Fitting an antibody Fv to a bacterial RelE/ParE family toxin

This site on a type II toxin-antitoxin system RelE/ParE family toxin poses a problem of mixed chemistry. Its helices and neighbouring strand scatter greasy side chains among polar and charged ones, so an antibody must cover the former without stranding the latter away from water.

Target sequence: MKIVWLSLAQRDLASIFAYYQNAAGNDVAARLVQRIVHSASNLIDHPYLGPPSATTDGVHELQVARLPYVLPYRVVNERIEILRVFHESQDRPSAWQNK

Starting Fv: VH: EVKLHQSGAELVNPGASVKISCKAPGYTDELEIIEWVKQRPGHGLEWIGEILIQLGLTNYNEKFKDKATFTADTSSNTAYMQLSSLTSDDSAVYYCAKIRLKYWGQGTTVTVSS VL: DIELTQSPSSMYASLGERVTITCKASQDVSNNLNWFQQKPGKSPKTLIYHASNLMDGVPSRFSGSGSGQDYSLIISSLEFEDMGIYYCLQYEQDPVTFGGGTKLELK

Computed backbone of the complex, before any changes:
Amino acid sequence: MKIVWLSLAQRDLASIFAYYQNAAGNDVAARLVQRIVHSASNLIDHPYLGPPSATTDGVHELQVARLPYVLPYRVVNERIEILRVFHESQDRPSAWQNK
Amino acid sequence: EVKLHQSGAELVNPGASVKISCKAPGYTDELEIIEWVKQRPGHGLEWIGEILIQLGLTNYNEKFKDKATFTADTSSNTAYMQLSSLTSDDSAVYYCAKIRLKYWGQGTTVTVSS
Amino acid sequence: DIELTQSPSSMYASLGERVTITCKASQDVSNNLNWFQQKPGKSPKTLIYHASNLMDGVPSRFSGSGSGQDYSLIISSLEFEDMGIYYCLQYEQDPVTFGGGTKLELK
């Protein structure tokens, strides 16, 4: 089982890094991004650790421990596809998309 | 399986630098974090830090900030650790690891001559 | 830094004996704790991850338990090949830290 970060998720990570790099410096931004990525690796052995999404069929949501981030993801053809890196304080979209 | 392959043993002079490589399997185009660990007899194991290969993001143990430098080559999915200003205290076995030290490389022995 | 204290530092045990090795953390590590074995001249081999999950290919006589600050590695019936040094590590808080090890010898 492997993890693939789809294009929107990668853009979300880049935005998170850029924001915290400016607000709190490079070391803080790097640690935050690394914690998010480390959290997703729990799915390799436990693909259904995140509960099903209330809004999108076939999508699960992984809460990043002790951070206000959620990873909507799906399990497809022996891959775990991370759709987004979503901050809990933002309004949730009506459905998750992988664009 | 996950296999990490490290470069071979190094015999180096005091004051020199050495660069150790860790090649991860080339079956992923996603984000990969490689962690580094030092093991010396009588001093136990110490986590040196980590690098996210694809973004070049580093996180160092404060203890090693002035000793170790991480770099990566995304095209070969290889992480590197450079140790600078070598002393006898740097003689150790160095491991790379991934997924919060769940998978370990075979180790690289560094010997600093007297 | 989070300190991990392993007990005992060394022990002798007989084949077939139940062996328990403990790891006490200086603060709650929320099951973010692995156990690994190391034989002389060999690289670490992870046995248990996230406090209680058995790695693929590790015999079912190995198990992990605990929570909070107190964790244990259990070998239900000691085998000849189980000689070596056993370590815990925590990844709850950076830097990752390691226990001092437990040397397990047969006799």

Numbering runs sequentially along each chain. Antibody residues are marked heavy or light, and all others belong to the toxin. Every structure and outcome here is computed, with a predicted interface score standing in for experiment. Each round makes one or two swaps in the template, the best design so far.

Round 1. Heavy Asn59Leu and heavy Arg100Gly alter CDR-H2 and CDR-H3, where the old side chains rest against target Arg31 and His38, respectively. The pair is far inferior by the score, and no reliable bound arrangement emerges. Losing a polar neighbour for Arg31 or uncovering His38 could be responsible, but the two effects cannot be separated.

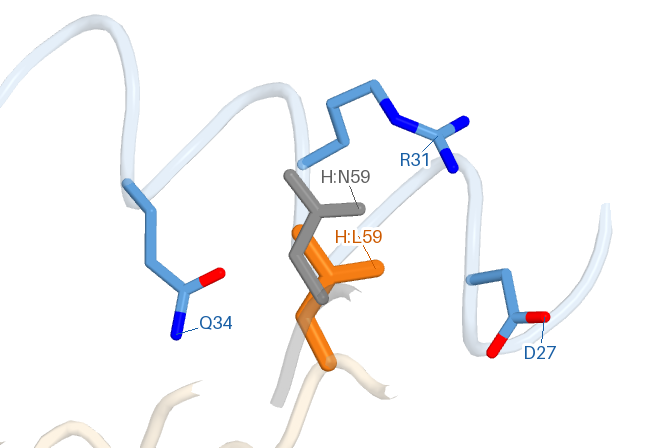
Heavy Asn59Leu near target Asp27, Arg31 and Gln34, with the old side chain gray, the new one orange and target residues blue, as in all close-ups. These views use one predicted model apiece and draw its polar contacts as dashes; the text counts only contacts that most of the models share.

Round 2. Heavy Leu52Phe enlarges a CDR-H2 residue that lies against target Gln34 and Val37. By the score, the variant is far inferior. The prediction cannot place it with confidence, so there are no new contacts to read. A rigid ring may simply not fit against this helix.

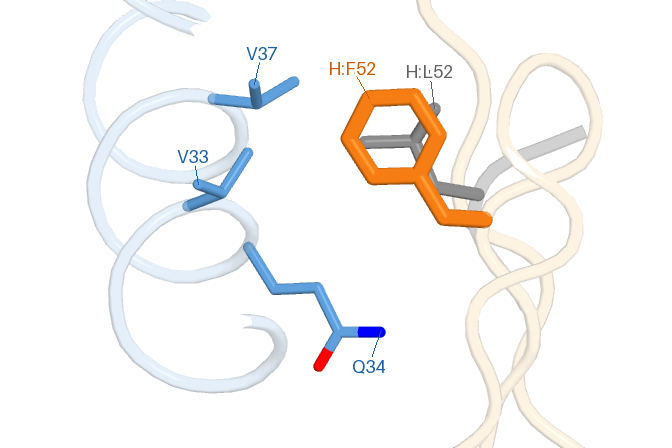
Heavy Leu52Phe beside target Val33, Gln34 and Val37.

Round 3. Heavy Leu52Val shortens that same leucine, while heavy Glu50Gln neutralizes a CDR-H2 glutamate that touches target Gln34 and hydrogen-bonds to His38. Together they prove far inferior, again with uncertain docking. An amide may be a poorer partner for the histidine, or valine may fall short of the helix.

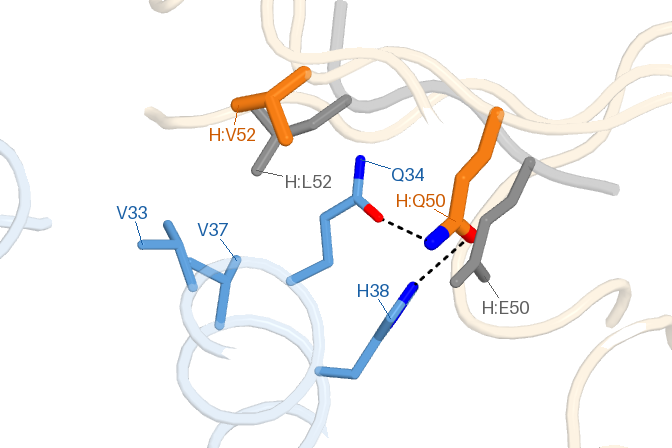
Heavy Glu50Gln and Leu52Val with target Val33, Gln34, Val37 and His38.

Round 4. Heavy Leu31Phe replaces a CDR-H1 leucine nestled against target Trp5 and Val37. It comes with light Asn53Glu in CDR-L2, where the asparagine only grazes His46. The score rates this design inferior. The ring keeps both contacts and adds Gln10 and Leu13, and the glutamate hydrogen-bonds to His46, but heavy Leu52 loses its packing on Val37. Extra contacts need not mean a better fit, though neither swap can be blamed alone.

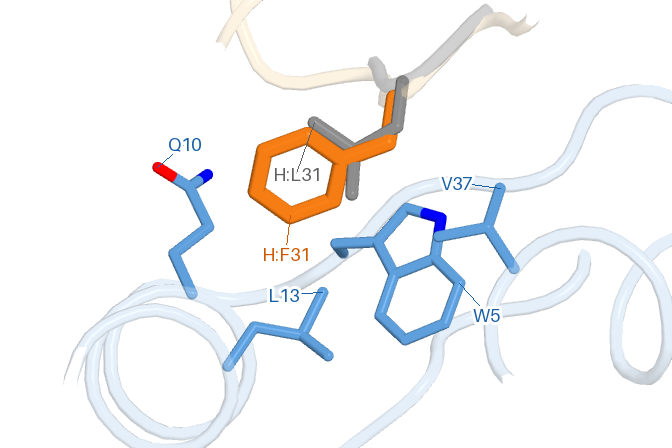
Heavy Leu31Phe among target Trp5, Gln10, Leu13 and Val37.

Round 5. Heavy Leu31Val puts a smaller residue against target Trp5 and Val37. The result is inferior to the template. Valine touches both, plus Leu13, and heavy Asp29 gains Val4, yet heavy Leu52 again slips from Val37. Since designs with larger and smaller residues both lose ground, leucine's shape probably suits this hydrophobic patch.

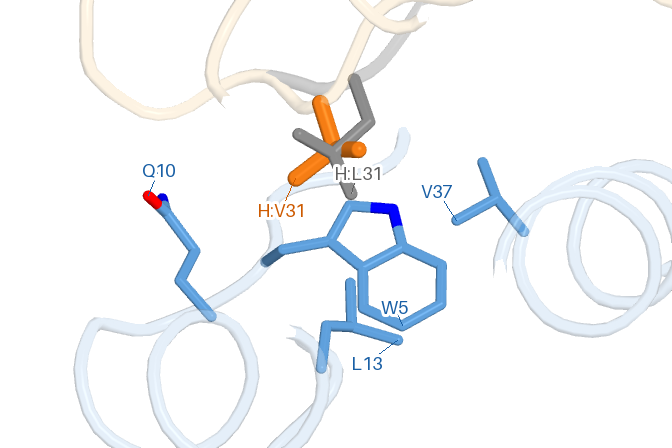
Heavy Leu31Val among target Trp5, Gln10, Leu13 and Val37.

Round 6. Heavy Thr58Ala trims a CDR-H2 residue that skims target Ala30 and Gln34, and heavy Ile99Leu reshapes a CDR-H3 residue lying on Ser41 and Ile44. This combination is superior by the score, and both swaps enter the template. The alanine stays marginal, while the leucine keeps Ile44 and gives up Ser41. Moving the side chain's branch outward may suit Ile44, but the contacts do not show which swap helps.

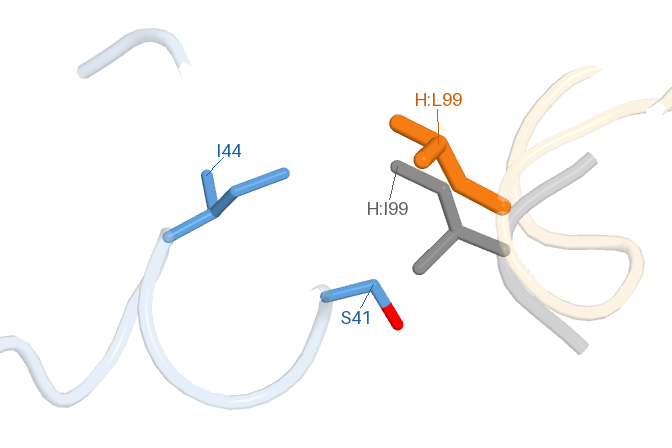
Heavy Ile99Leu next to target Ser41 and Ile44.

Round 7. Heavy Glu35Met removes a CDR-H1 charge that only brushes target His38. The variant comes out far inferior. Methionine touches His38 just as lightly, and heavy Asp29 even gains a salt bridge to Lys2, so the contacts do not explain the drop. The glutamate might support the antibody's own loops or the polar surroundings of His38.

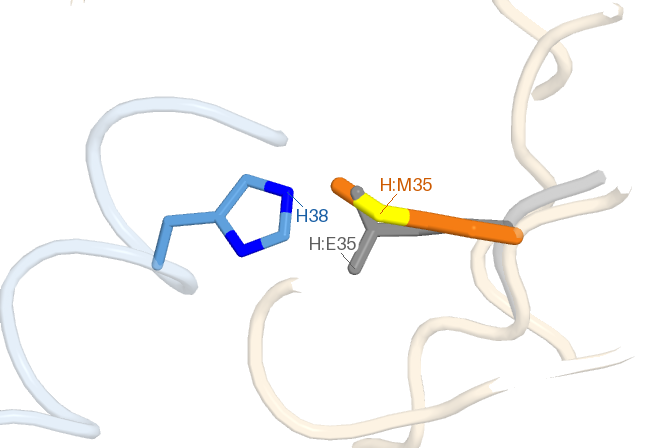
Heavy Glu35Met near target His38.

Round 8. Heavy Leu52Phe returns in the updated template, where the leucine makes only glancing contact with target Val33, Gln34 and Val37. Once more it is far inferior by the score, with no dependable docking. A lightly touching residue may still have little room to grow.

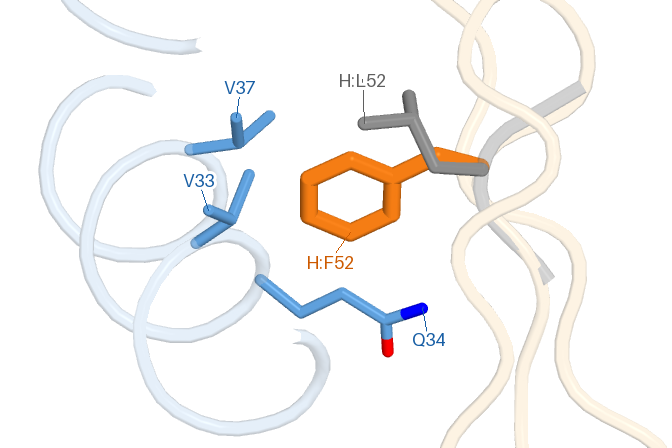
Heavy Leu52Phe, overlaid on the earlier design's pose, with target Val33, Gln34 and Val37.

Round 9. Heavy Leu57Ala shrinks a CDR-H2 residue that contacts target Phe17 and Val33 and makes a backbone hydrogen bond to Gln34. The score finds it superior, and it is carried forward. Alanine keeps Phe17 and the hydrogen bond, trading Val33 for Ala30. Elsewhere, heavy Asp29 meets Val4 and bonds backbone to backbone with Trp5, and heavy Leu31 reaches Gln10, although heavy Lys102 loses its salt bridge to Asp45. Less bulk seems to let the antibody settle toward the target's strand.

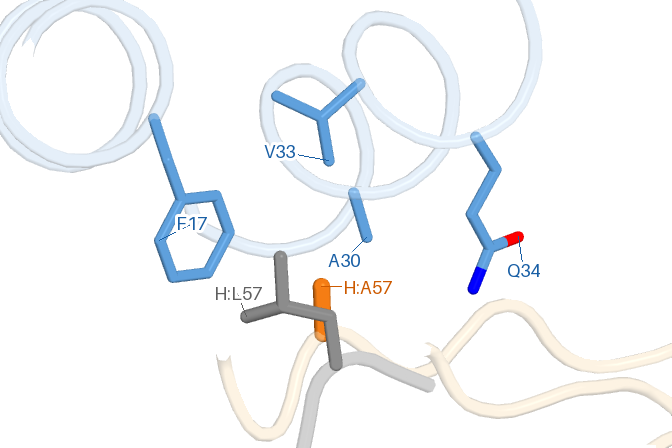
Heavy Leu57Ala with target Phe17, Ala30, Val33 and Gln34.

Round 10. Heavy Leu55Pro replaces a CDR-H2 leucine covering target Leu13, Ala14 and Phe17. Alongside it, heavy Leu52Phe changes a residue now just within reach of Leu13, Val33, Gln34 and Val37. The design is far inferior, and its placement is uncertain. Proline could distort the loop, but the phenylalanine has done this much damage alone, so little is learned about heavy position 55.

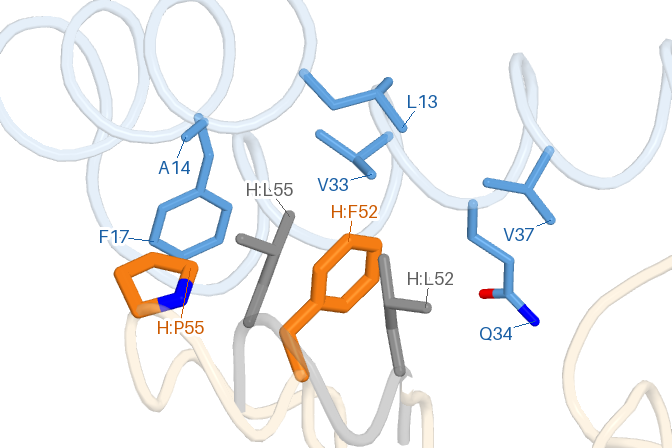
Heavy Leu55Pro and Leu52Phe with target Leu13, Ala14, Phe17, Val33, Gln34 and Val37.

Round 11. Heavy Glu30Trp puts a large aromatic group where a CDR-H1 glutamate leans on target Lys2. By the score this is far inferior. Tryptophan lies against Gln10 instead, heavy Leu31 loses that contact, and heavy Asp29 loses both Val4 and its backbone bond to Trp5. Salt bridges form from heavy Lys65 to Asp27 and heavy Lys102 to Asp45, but apparently cannot make up for dislodging the loop from the strand.

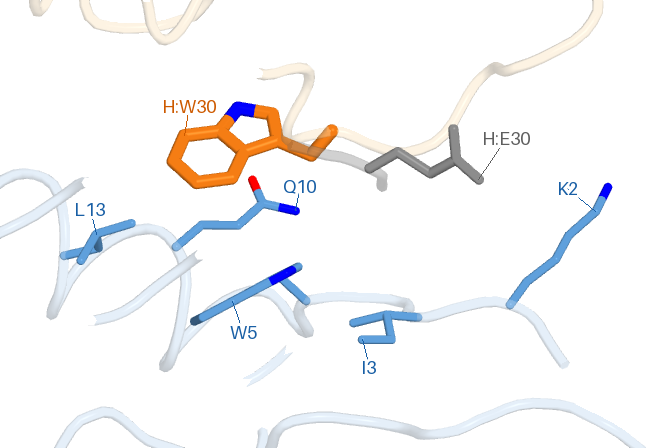
Heavy Glu30Trp near target Lys2, Ile3, Trp5, Gln10 and Leu13.

Round 12. Light Asp94Asn neutralizes a CDR-L3 residue that forms a salt bridge with target Arg31. The score is essentially unchanged, and the template stays. Asparagine finds no lasting contact, suggesting that the bridge contributes little, as is common for charge pairs exposed to water.

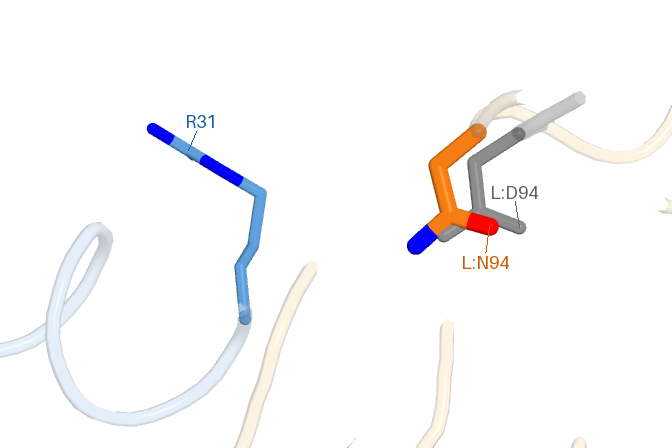
Light Asp94Asn near target Arg31.

Round 13. Heavy Thr28Tyr enlarges a CDR-H1 residue at the fringe of target Gln10. The variant is level with the template and is not kept. Tyrosine also scarcely reaches Gln10, so the extra bulk probably sits outside the interface.

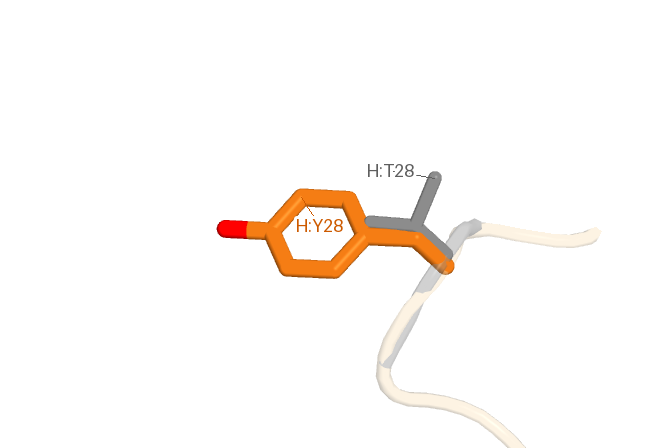
Heavy Thr28Tyr, with no target residue close enough to be drawn.

Round 14. Heavy Glu50Tyr replaces the glutamate that hydrogen-bonds to target His38 and both touches and makes a backbone hydrogen bond to Gln34. Light Asn53Gln lengthens a residue grazing Asp45. The score judges the pair far inferior. Tyrosine still touches Gln34 but bonds to the Ala30 backbone in place of its old partners, and the glutamine has no persistent contact. Some contacts appear elsewhere, while heavy Ile33 loses His38, heavy Ala57 its bond to Gln34, and heavy Leu99 its hold on Ile44. Disruption of the central polar network is the likelier cause, though it is not isolated.

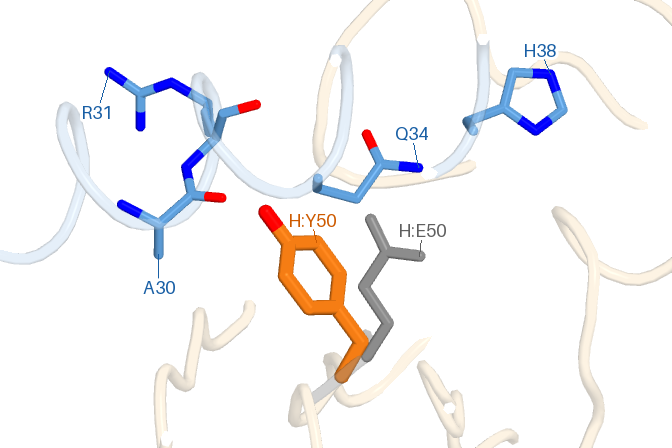
Heavy Glu50Tyr with target Ala30, Arg31, Gln34 and His38.

Round 15. Heavy Tyr27Phe removes the hydroxyl from a CDR-H1 ring lying on target Lys2, and heavy Leu99Val shortens the side chain on Ile44. This design is inferior by the score. Phenylalanine keeps Lys2, whereas valine loses Ile44 and only brushes Ser41. Insufficient reach is a plausible reason, but the missing hydroxyl may also matter.

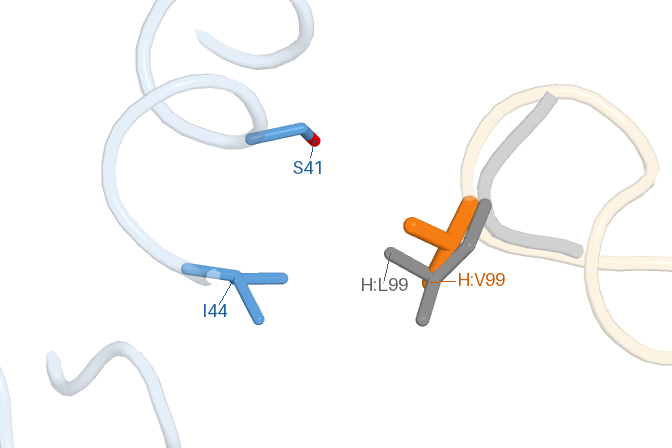
Heavy Leu99Val next to target Ser41 and Ile44.

Round 16. Heavy Asp29Gly removes the side chain from a residue that touches target Val4 and pairs its backbone with Trp5. The variant is superior by the score and becomes the template. The Trp5 bond survives, and heavy Tyr27 now rests on Ile3 and hydrogen-bonds to its backbone. Heavy Lys102 regains Asp45, while heavy Glu30 leaves Lys2. Glycine's small size and flexibility probably let the loop lie more snugly along the strand.

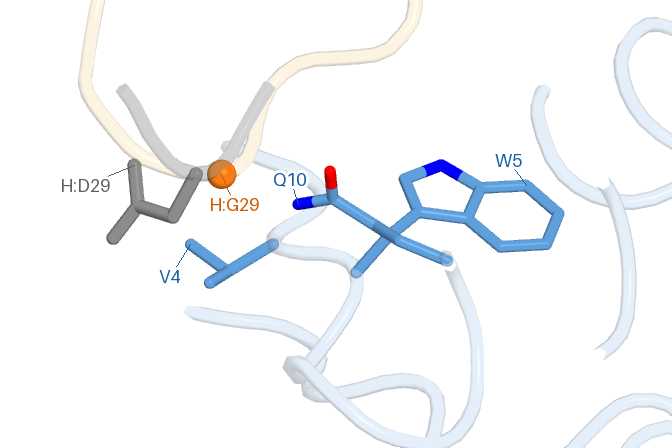
Heavy Asp29Gly with target Val4, Trp5 and Gln10.

Round 17. Heavy Gly29Ile places a branched, hydrophobic side chain on the residue paired with the target Trp5 backbone. The outcome is far inferior. Isoleucine touches Val4 and makes a backbone hydrogen bond to Gln10, and heavy Glu30 forms a salt bridge with Lys2. However, the Trp5 bond disappears, as does heavy Tyr27's hold on Ile3. Aspartate and glycine both allow pairing with Trp5, so isoleucine's branching close to the backbone likely obstructs it.

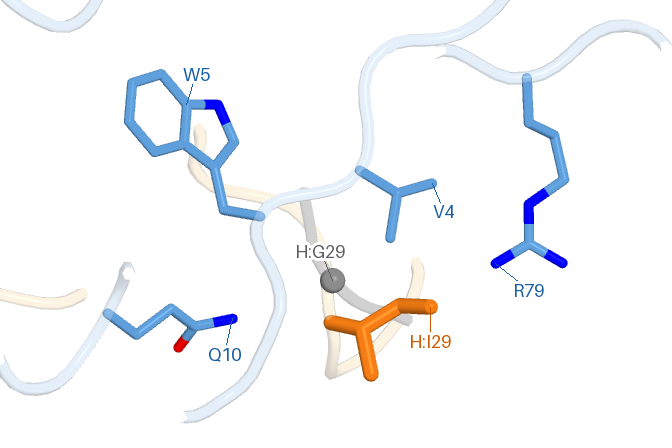
Heavy Gly29Ile with target Val4, Trp5, Gln10 and Arg79.

The best design overall is that of round 16, carrying heavy Asp29Gly, Leu57Ala, Thr58Ala and Ile99Leu. It is far superior to the start by the score, and its interface is predicted with confidence.

Final Fv: VH: EVKLHQSGAELVNPGASVKISCKAPGYTGELEIIEWVKQRPGHGLEWIGEILIQLGAANYNEKFKDKATFTADTSSNTAYMQLSSLTSDDSAVYYCAKLRLKYWGQGTTVTVSS VL: DIELTQSPSSMYASLGERVTITCKASQDVSNNLNWFQQKPGKSPKTLIYHASNLMDGVPSRFSGSGSGQDYSLIISSLEFEDMGIYYCLQYEQDPVTFGGGTKLELK

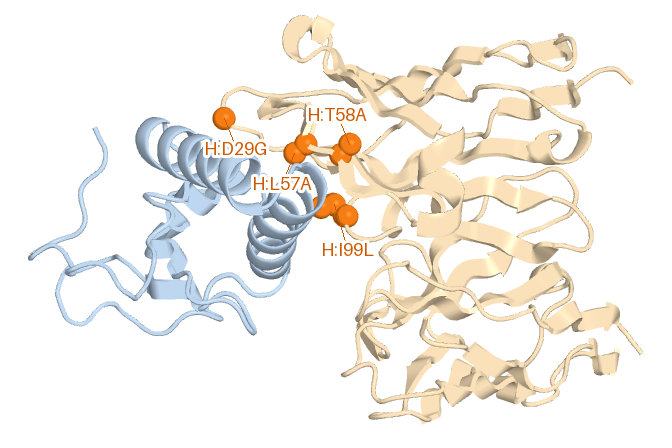
The whole final complex, with the target pale blue, the antibody pale orange and side chains that differ from the start as orange spheres.

The predictions favor a binder that lies close along this target's strand. Glycine at heavy 29 pairs with the Trp5 backbone, heavy Tyr27 engages Lys2 and Ile3, and leucine at heavy 31 spans Trp5, Gln10 and Val37. Across the helices they favor modest aliphatic side chains: alanine at heavy 57 against Phe17 and Ala30, leucine at heavy 52, and leucine at heavy 99 reaching Ile44, though that swap arrives together with alanine at heavy 58. Heavy Leu55 and Ile33 add further cover, but neither is tested alone.

The modelled polar centre is target Gln34 and His38, met by heavy Glu50, with heavy Arg100 and Glu35 nearby. Every design that replaces one of these three is far inferior, though only heavy Glu35 is changed by itself. Around the edge, heavy Lys102 and light Tyr49 meet Asp45, heavy Asn59 meets Arg31, and light Glu92 pairs with Arg66, while the charge on light Asp94 appears dispensable. The predictions argue against phenylalanine at heavy 52, tryptophan at heavy 30, isoleucine at heavy 29, and trading backbone pairing with the strand for extra salt bridges.